# Tuning a minibinder against an N-acetyltransferase domain-containing protein

The target was an N-acetyltransferase domain-containing protein: MTELTFRDALPADIPTMLMLSHAGDPRGSDTPPLDPASLEDPRYRAAFDAITADPNHRLIVAERSGEVVGTLQISILPGLPRFGMSRGLLENVHIRADQRGNGLGSAMVLWAIERCREAGCGIVQLTSNKVRLDAHRFYRKLGFEPSHEGFKLML

The starting binder was: PSPEEDRAEERFIRRLRRVLRRNPNKSDREIQRLLLAVIEDNSPRKERRRRRAAGRPSPDDAVDLAADAADDALALLDDDAALYRQ

Computed backbone of the complex, before any changes:
């Protein structure tokens, strides 16, 4: 029986979530091969535990017919300006390649936006690599505006 | 994408938002079931069949979610300047 669920991730989902992120690397065919042994690095479980222990962060998986086919992280960022308005942040949005092109990603992101609204957020924000033109079109169709520049500093 | 693809995408997104609209009489499970029904009705194979039945040209597959809204972690693995040269 076909079923769709958006749920909080469990520790057992970690390898699949990492594989989804690797498959979605913006370098495409230039992405270095995934070392399967790296999926067992204990630093991933430590990060998972740190994220899930904080009520302002949620690791989500999309499960379809018993398989994890998508993932994202939702963060609620408290803010002082604008009368204490909270902001939602979406990160690591991935859909398994064979599940793309049918609108599952739209459903997952729109679902996540509703979770942010329920949490009292006044805006939802994200960044997307400048090379991902299809992703930019996708987010604009969902109502996101590319109104700001993203800056990163490697430490 | 063609104007027809844009209108189809807009209709699809509106259907998803309608399902997600707050309704205290619907459980999370029911909302997720309805989302799946909208997704399955919008499949590229099914949409191509509808267009052929209506006598319209078959478009390419619907625009896919590019995989990464938050490329921060992957960008930390290499120099962002190299990515921007593409």
């Amino acid at each position: 029986m076909t079923e769709l669920t958006f749920r909080d991730a469990l520790p057992a989902d970690i390898p699949t979530m990492l594989m989804l992120s690797h498959a979605g690397d913006p370098r495409g065919s230039d992405t270095p091969p995934l070392d399967p042994a790296s999926l067992e690095d204990p630093r991933y479980r430590a990060a998972f535990d740190a994220i899930t222990a904080d009520p302002n962060h949620r690791l989500i998986v999309a499960e379809r017919s018993g398989e994890v086919v998508g993932t994202l992280q939702i963060s609620i960022l408290p803010g002082l300006p604008r009368f204490g308005m909270s902001r939602g942040l979406l990160e690591n949005v991935h859909i398994r390649a064979d599940q793309r092109g049918n609108g599952l990603g739209s459903a997952m992101v729109l679902w996540a936006i509703e979770r942010c609204r329920e949490a009292g957020c006044g805006i939802v924000q994200l960044t997307s690599n400048k090379v991902r033109l299809d992703a930019h079109r996708f987010y604009r169709k969902l109502g996101f505006e590319p109104s700001h520049e993203g800056f990163k500093l490697m430490l | 994408p063609s104007p027809e693809e844009d209108r189809a995408e807009e209709r699809f997104i509106r259907r998803l938002r309608r399902v997600l609209r707050r309704n205290p009489n619907k459980s999370d499970r029911e909302i997720q079931r309805l989302l799946l029904a909208v997704i399955e009705d919008n499949s590229p194979r099914k949409e191509r069949r509808r267009r052929r039945a209506a006598g319209r040209p078959s478009p390419d597959d619907a625009v896919d979610l590019a995989a990464d809204a938050a490329d921060d972690a992957l960008a930390l693995l290499d120099d962002d300047a190299a990515l921007y040269r593409q």

All structures and binding outcomes here were computed rather than measured.

## Helix 3 and the target's N-terminal edge

The predicted verdict on the first mutant, A69D, was essentially unchanged binding. The binder's Ala69 had rested against target Val93, while the aspartate only grazed target Lys152 in a shifted pose. That small hydrophobic contact seemed dispensable, and the starting design stayed.

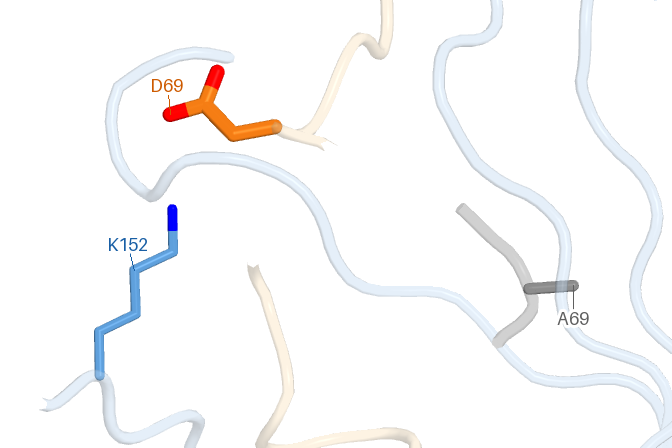
A69D near target Lys152, with the old binder laid onto the new pose, the old side chain gray, the new one orange and the target blue. These views use one predicted model apiece and draw its polar contacts as dashes; the text follows the consensus of the predictions, so the two can differ.

For E40K+L76H+Y84R, the computed call was weaker binding than the starting design. Binder Glu40 had formed a salt bridge with target Arg64, whereas binder Leu76 and Tyr84 had made little or no contact. Placing lysine beside arginine may have caused repulsion, but no reliable pose emerged to support this.

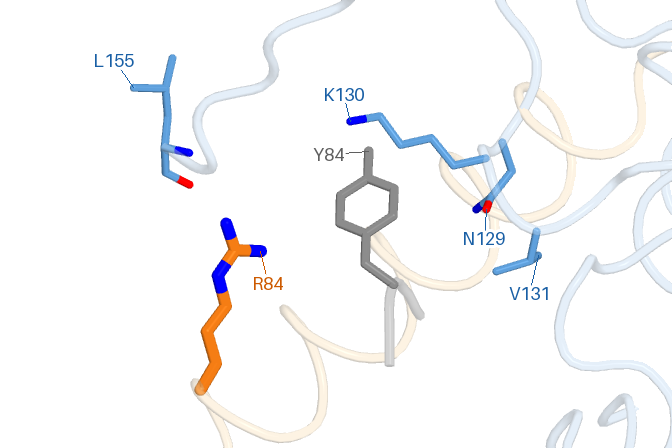
Y84R laid onto the earlier pose, with target Asn129, Lys130, Val131 and Leu155.

Carrying L16F+L36R+D72E, the binder was predicted to be far weaker than the starting design. Its Leu16 had nestled against target Ser106, Ala107 and Leu110, and its Leu36 against target Thr2, Glu3 and Leu4; its Asp72 had been marginal. The mutant could not be placed with confidence, perhaps because added bulk or charge spoiled the leucines' fit.

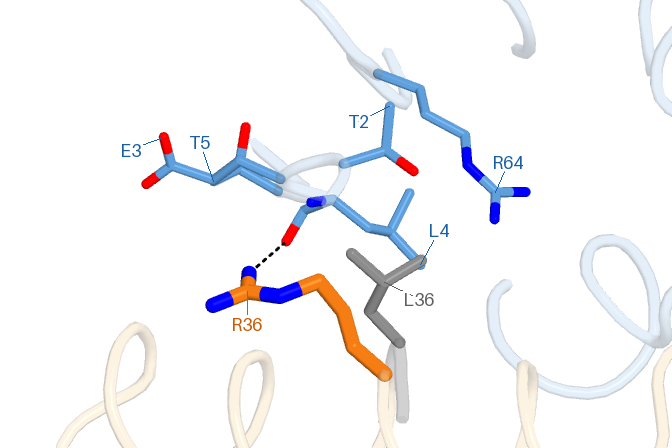
L36R beside target Thr2, Glu3, Leu4, Thr5 and Arg64.

## Along the target's Leu104 to Glu114 helix

The L20F mutant was expected to bind more strongly, and became the best design so far. Like the leucine, binder Phe20 lay against target Leu110, Trp111 and Glu114, a patch its broad ring may have covered better. As the pose shifted, binder Asp28 gained a salt bridge to target Arg115 and binder Glu40 a hydrogen bond to target Thr2, while binder Leu35 eased off target Phe6.

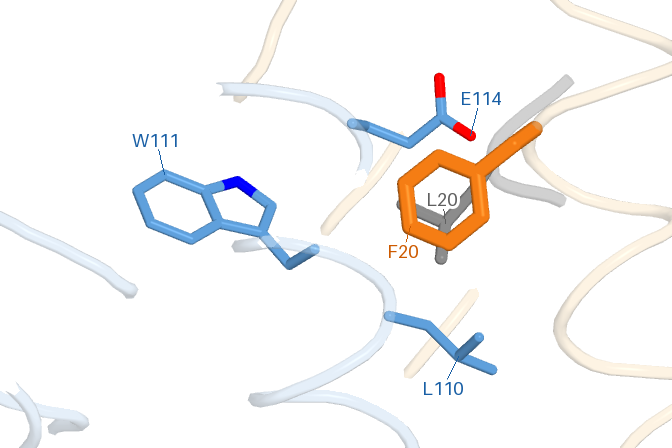
L20F with target Leu110, Trp111 and Glu114.

Modelled binding after D6E+Q32G+L65D was on par with the best design so far, so the replacements were not kept. In a different pose, binder position 6 lost its salt bridges to target Arg137 and Lys141. Glycine gave up binder Gln32's packing against target Thr5 and Phe6 and its hydrogen bond to the latter's backbone, while binder position 65 stayed uninvolved. The contacts left this tolerance unexplained.

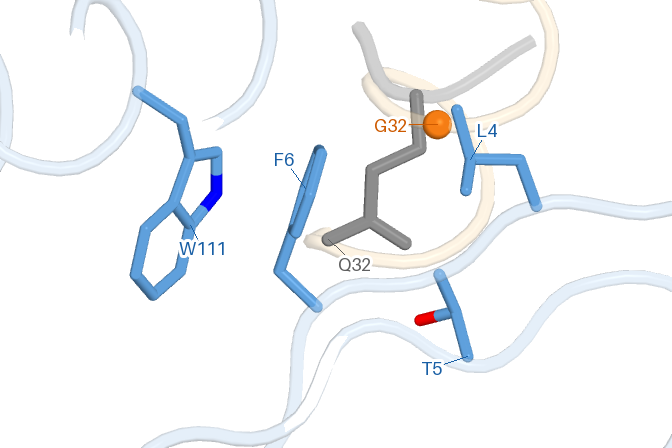
Q32G with target Leu4, Thr5, Phe6 and Trp111.

The verdict on I39V+D71V+D80E was reduced predicted binding. Binder Ile39 had touched target Asn102, Gly103, Leu104 and Ala107, and the shorter valine no longer reached the alanine. Binder Val71 only brushed target His94, and binder Glu80 made no lasting contact. Looser packing was a plausible cause, though not an isolated one.

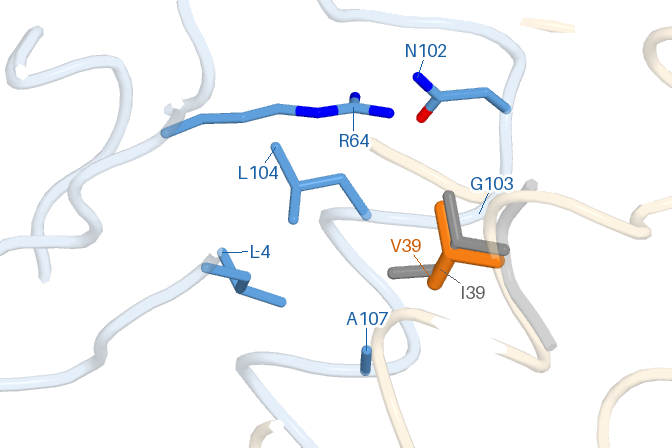
I39V among target Asn102, Gly103, Leu104 and Ala107.

For I13W alone, the computed call was much weaker binding than the best design so far. Binder Ile13 had fitted against target Lys141 and Leu142, and with tryptophan there was no dependable pose. Both side chains are hydrophobic, so the large, rigid ring was probably more than the site could hold.

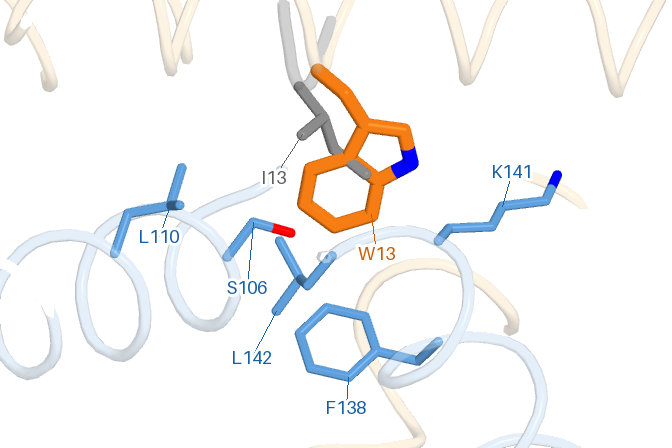
I13W with target Ser106, Leu110, Phe138, Lys141 and Leu142.

## Helices 2 and 3 and their neighbors

With Q32G+A67D+L77D, the binder was predicted to be about as strong as the best design so far, which stayed in place. Its Gln32 contacts vanished again, as did its Asp28 bridge to target Arg115. The new aspartates, at previously idle positions, merely skimmed target Gly101, Arg87 and His148. The glutamine looked nonessential.

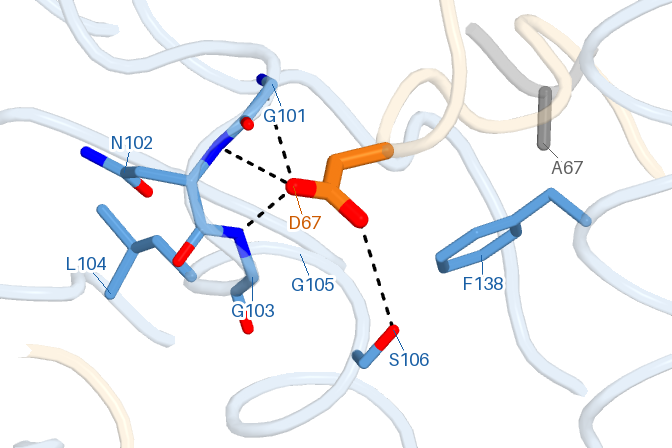
A67D near target Gly101 to Ser106 and Phe138, with the old binder laid onto the new pose.

The I39Y+E40L+D72Y mutant was expected to bind far more weakly than the best design so far. Tyrosine may have crowded binder Ile39's site around target Leu104. The replacements also removed binder Glu40 and Asp72, which had hydrogen-bonded to target Thr2 and the target Asn129 backbone, respectively. With no trustworthy pose, these possibilities stayed open.

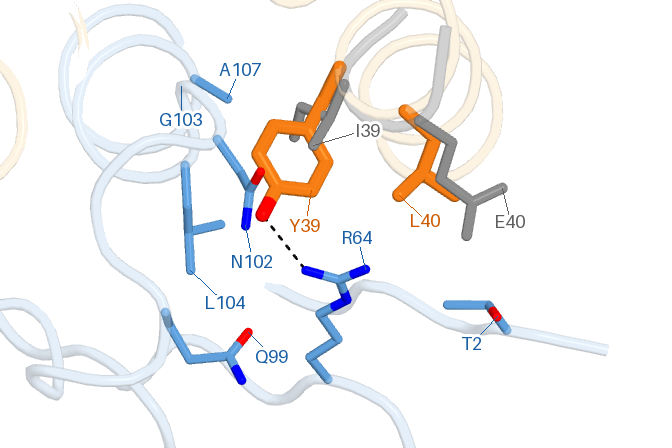
I39Y+E40L with target Thr2, Arg64, Asn102, Leu104 and Ala107.

Computed binding after D6Q+D68E+A70V roughly matched the best design so far, and nothing was carried forward. Neutral binder Gln6 lost the bridges to target Arg137 and Lys141, and binder Glu10 also lost its bridge to that lysine. Binder position 68 stayed out of contact. Binder Val70 newly met target Ala135 and made a backbone hydrogen bond to target Tyr139, possibly compensating.

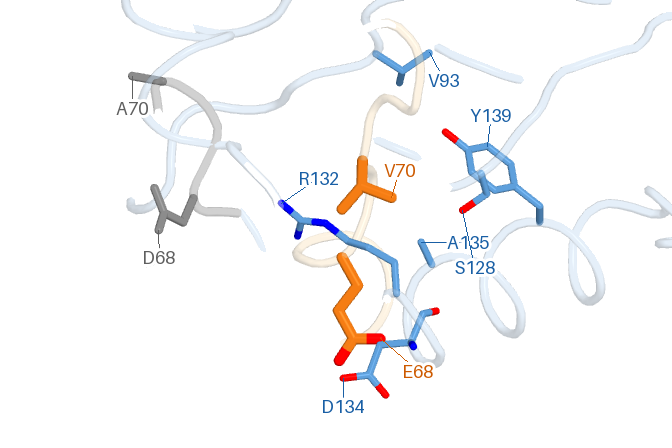
A70V+D68E near target Arg132, Ala135 and Tyr139, with the old binder laid onto the new pose.

## Around target Trp111 and Glu114

The modelled verdict on F20M+L35A+L65M was sharply reduced binding. Flexible methionine replaced the binder's ring against target Leu110, Trp111 and Glu114, and alanine trimmed a leucine lightly touching target Leu4, Phe6 and Ala107. Binder Leu65 had had no regular partner. No convincing pose remained, perhaps because packing suffered at the interface or within the binder.

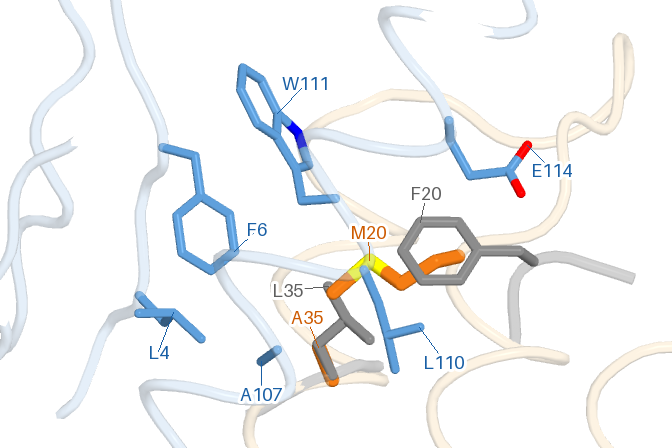
F20M+L35A with target Leu4, Phe6, Ala107, Leu110, Trp111 and Glu114.

For R22N+P24R+R56L, the prediction was improved binding, and all three joined L20F in the best design so far. The binder's loop residue Pro24 had made no stable contact, but arginine reached target Glu114 for a salt bridge, despite the nearby positive charge of target Arg117. Binder positions 22 and 56 stayed off the interface. The bridge may have helped, although P24R was never tested alone.

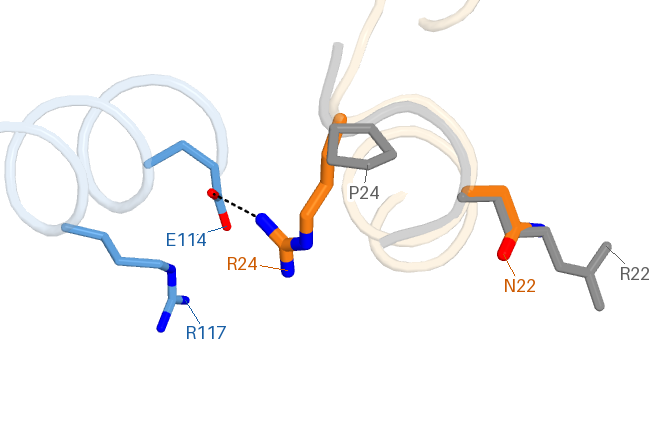
P24R+R22N with target Glu114 and Arg117.

## The rim of the interface

Carrying V63D, the binder was predicted to be weaker than the best design so far. Neither side chain held a target contact, but the pose moved and binder Ala67 left target Phe138. The effect seemed indirect, possibly a new charge disturbing how the binder's third helix sat.

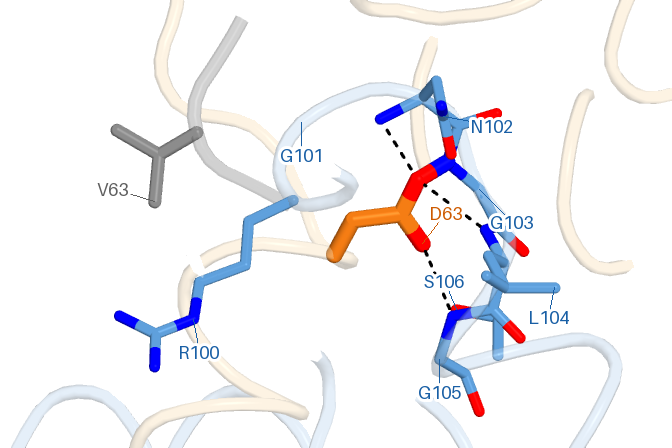
V63D near target Arg100 to Ser106, with the old binder laid onto the new pose.

The F12M+D28H+A67N mutant was expected to bind less well than the best design so far. Binder Met12 kept the contact with target Gly103. Binder His28 hydrogen-bonded to target Arg115 but lost aspartate's salt bridge there and its hold on target Trp111. Binder Asn67 traded target Phe138 for backbone hydrogen bonds to target Leu90, Val93 and Thr127. Meanwhile, binder Asp6 and Glu9 lost their bridges to target Arg137, and binder Glu10 its bridge to target Lys141, which may have outweighed the gains.

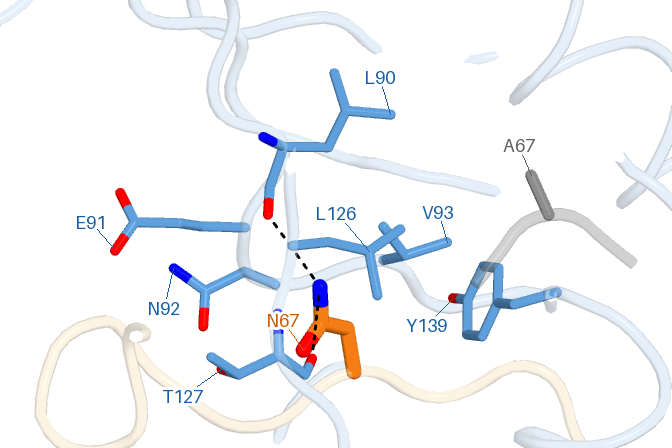
A67N near target Leu90, Val93 and Thr127, with the old binder laid onto the new pose.

Predicted binding after K26S+P44E+L76E was better, and all three entered the best design so far. Binder Pro44 had leaned on target Gly101 and Asn102, whereas glutamate made no lasting contact; binder positions 26 and 76 had none before or after. In the shifted pose, binder Lys46 hydrogen-bonded to the backbone of target Gly101. Removing a proline may have steadied the binder's second helix. Binder Ala67 again left target Phe138, so that loss alone was unlikely to explain V63D.

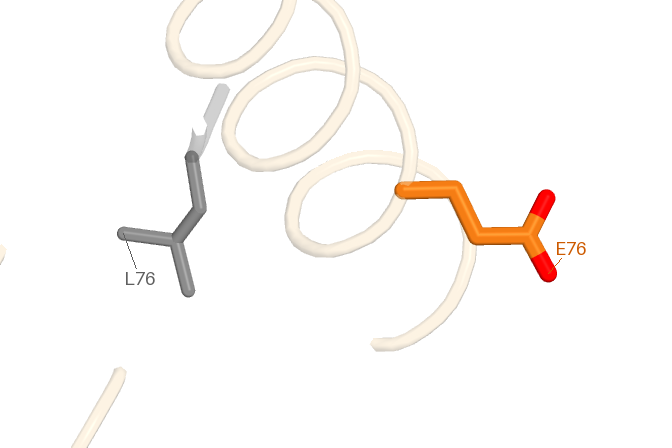
L76E, with the old binder laid onto the new pose and no target residue near enough to draw.

## Helix 1 and its partners

The computed verdict on L16S+F20K+D28I was greatly reduced binding. Small, polar serine and charged lysine replaced the binder's hydrophobic cover over target Leu110, while isoleucine could not reproduce binder Asp28's bonds to target Trp111 and Arg115. The chemistry looked mismatched at each site, and no reliable pose was found.

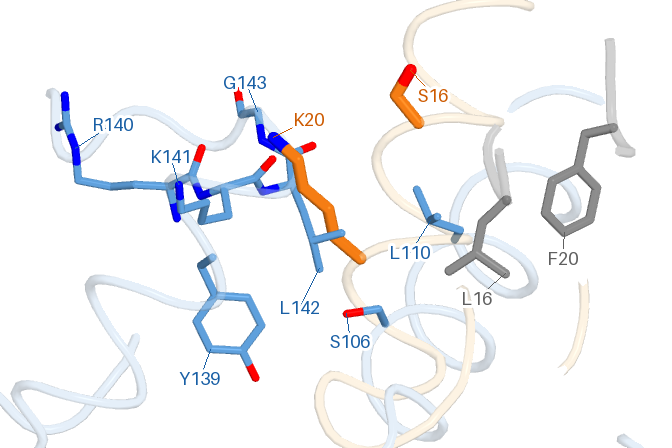
L16S+F20K laid onto the earlier pose, with target Ser106, Leu110, Lys141 and Leu142.

For E10A+Q32G+S43D, the modelled call was weaker binding than the best design so far. Alanine removed binder Glu10's bridge to target Lys141, and binder Asp6 and Glu9 lost theirs to target Arg137. Binder position 43 still only grazed target Asn102. Since losing binder Gln32's contacts had been tolerated before, the broken charge network was the likelier cause.

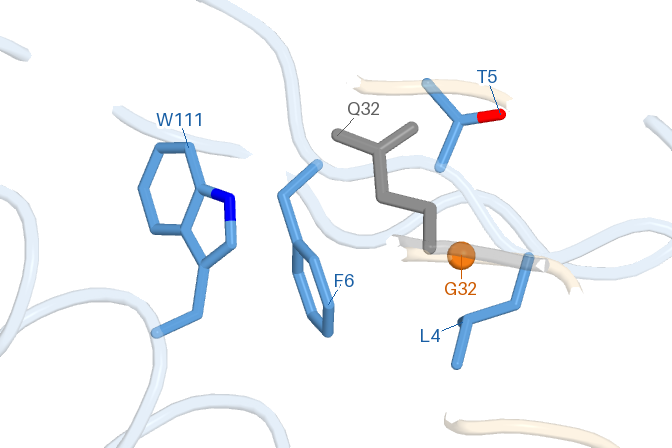
Q32G beside target Leu4, Thr5, Phe6 and Trp111.

Carrying D6E+F20L+L74D, the binder was predicted to be little different from the best design so far, which was retained. Binder Glu6 kept the bridge to target Lys141 but not Arg137, and binder position 74 remained uninvolved. Binder Leu20 still covered target Leu110, Trp111 and Glu114, and binder Arg24 now also lay against that glutamate. Phenylalanine's earlier advantage may therefore have depended on its surroundings.

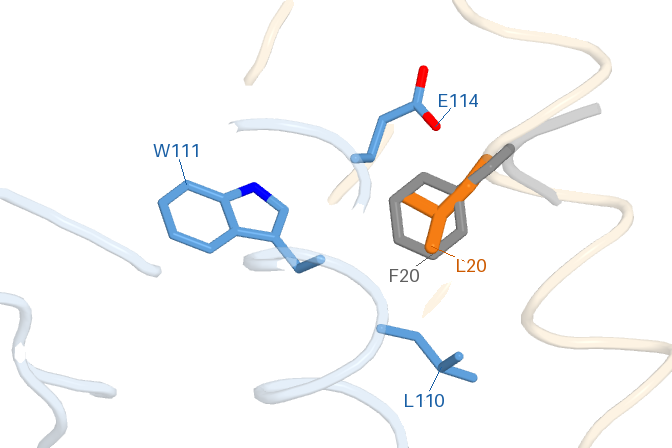
F20L with target Leu110, Trp111 and Glu114.

## The whole interface

The best design overall carried L20F+R22N+P24R+K26S+P44E+R56L+L76E and was predicted to bind far better than the start.

Its sequence was: PSPEEDRAEERFIRRLRRVFRNNRNSSDREIQRLLLAVIEDNSERKERRRRRAAGLPSPDDAVDLAADAADDALAELDDDAALYRQ

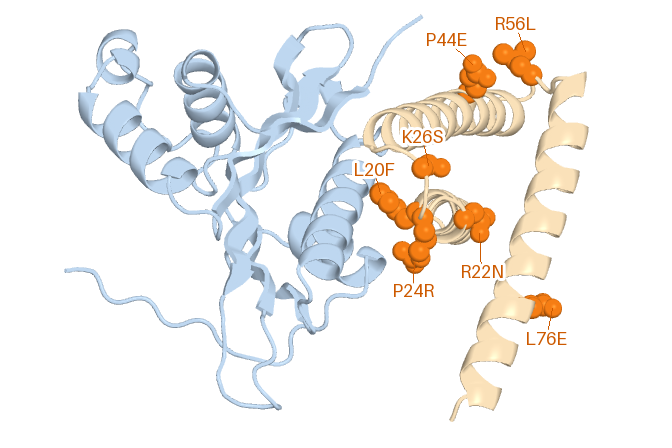
The final complex, with the target pale blue, the binder pale orange and side chains that differ from the start as orange spheres.

The predictions favored a closely fitted hydrophobic center: binder Ile13 against target Lys141 and Leu142, binder Leu16 against target Ala107 and Leu110, binder Leu36 along the target's N-terminus, and binder Ile39 against target Leu104. Binder position 20, beside target Trp111, suited phenylalanine or, in some settings, leucine.

Around that center, they favored complementary charges: acids at binder positions 6, 9 and 10 facing target Arg137 and Lys141, an acid at 28 facing target Arg115, and arginine at 24 facing target Glu114. Binder Asp6 and Gln32 tolerated replacement in some combinations, and the third helix held no steady contact in the end.

The predictions argued against tryptophan at binder position 13 and aspartate at 63. Less certainly, because those replacements came in groups, they also disfavored resizing binder positions 16 or 39, putting polar or charged residues into the hydrophobic center, and detaching the binder's acidic patch from target Arg137.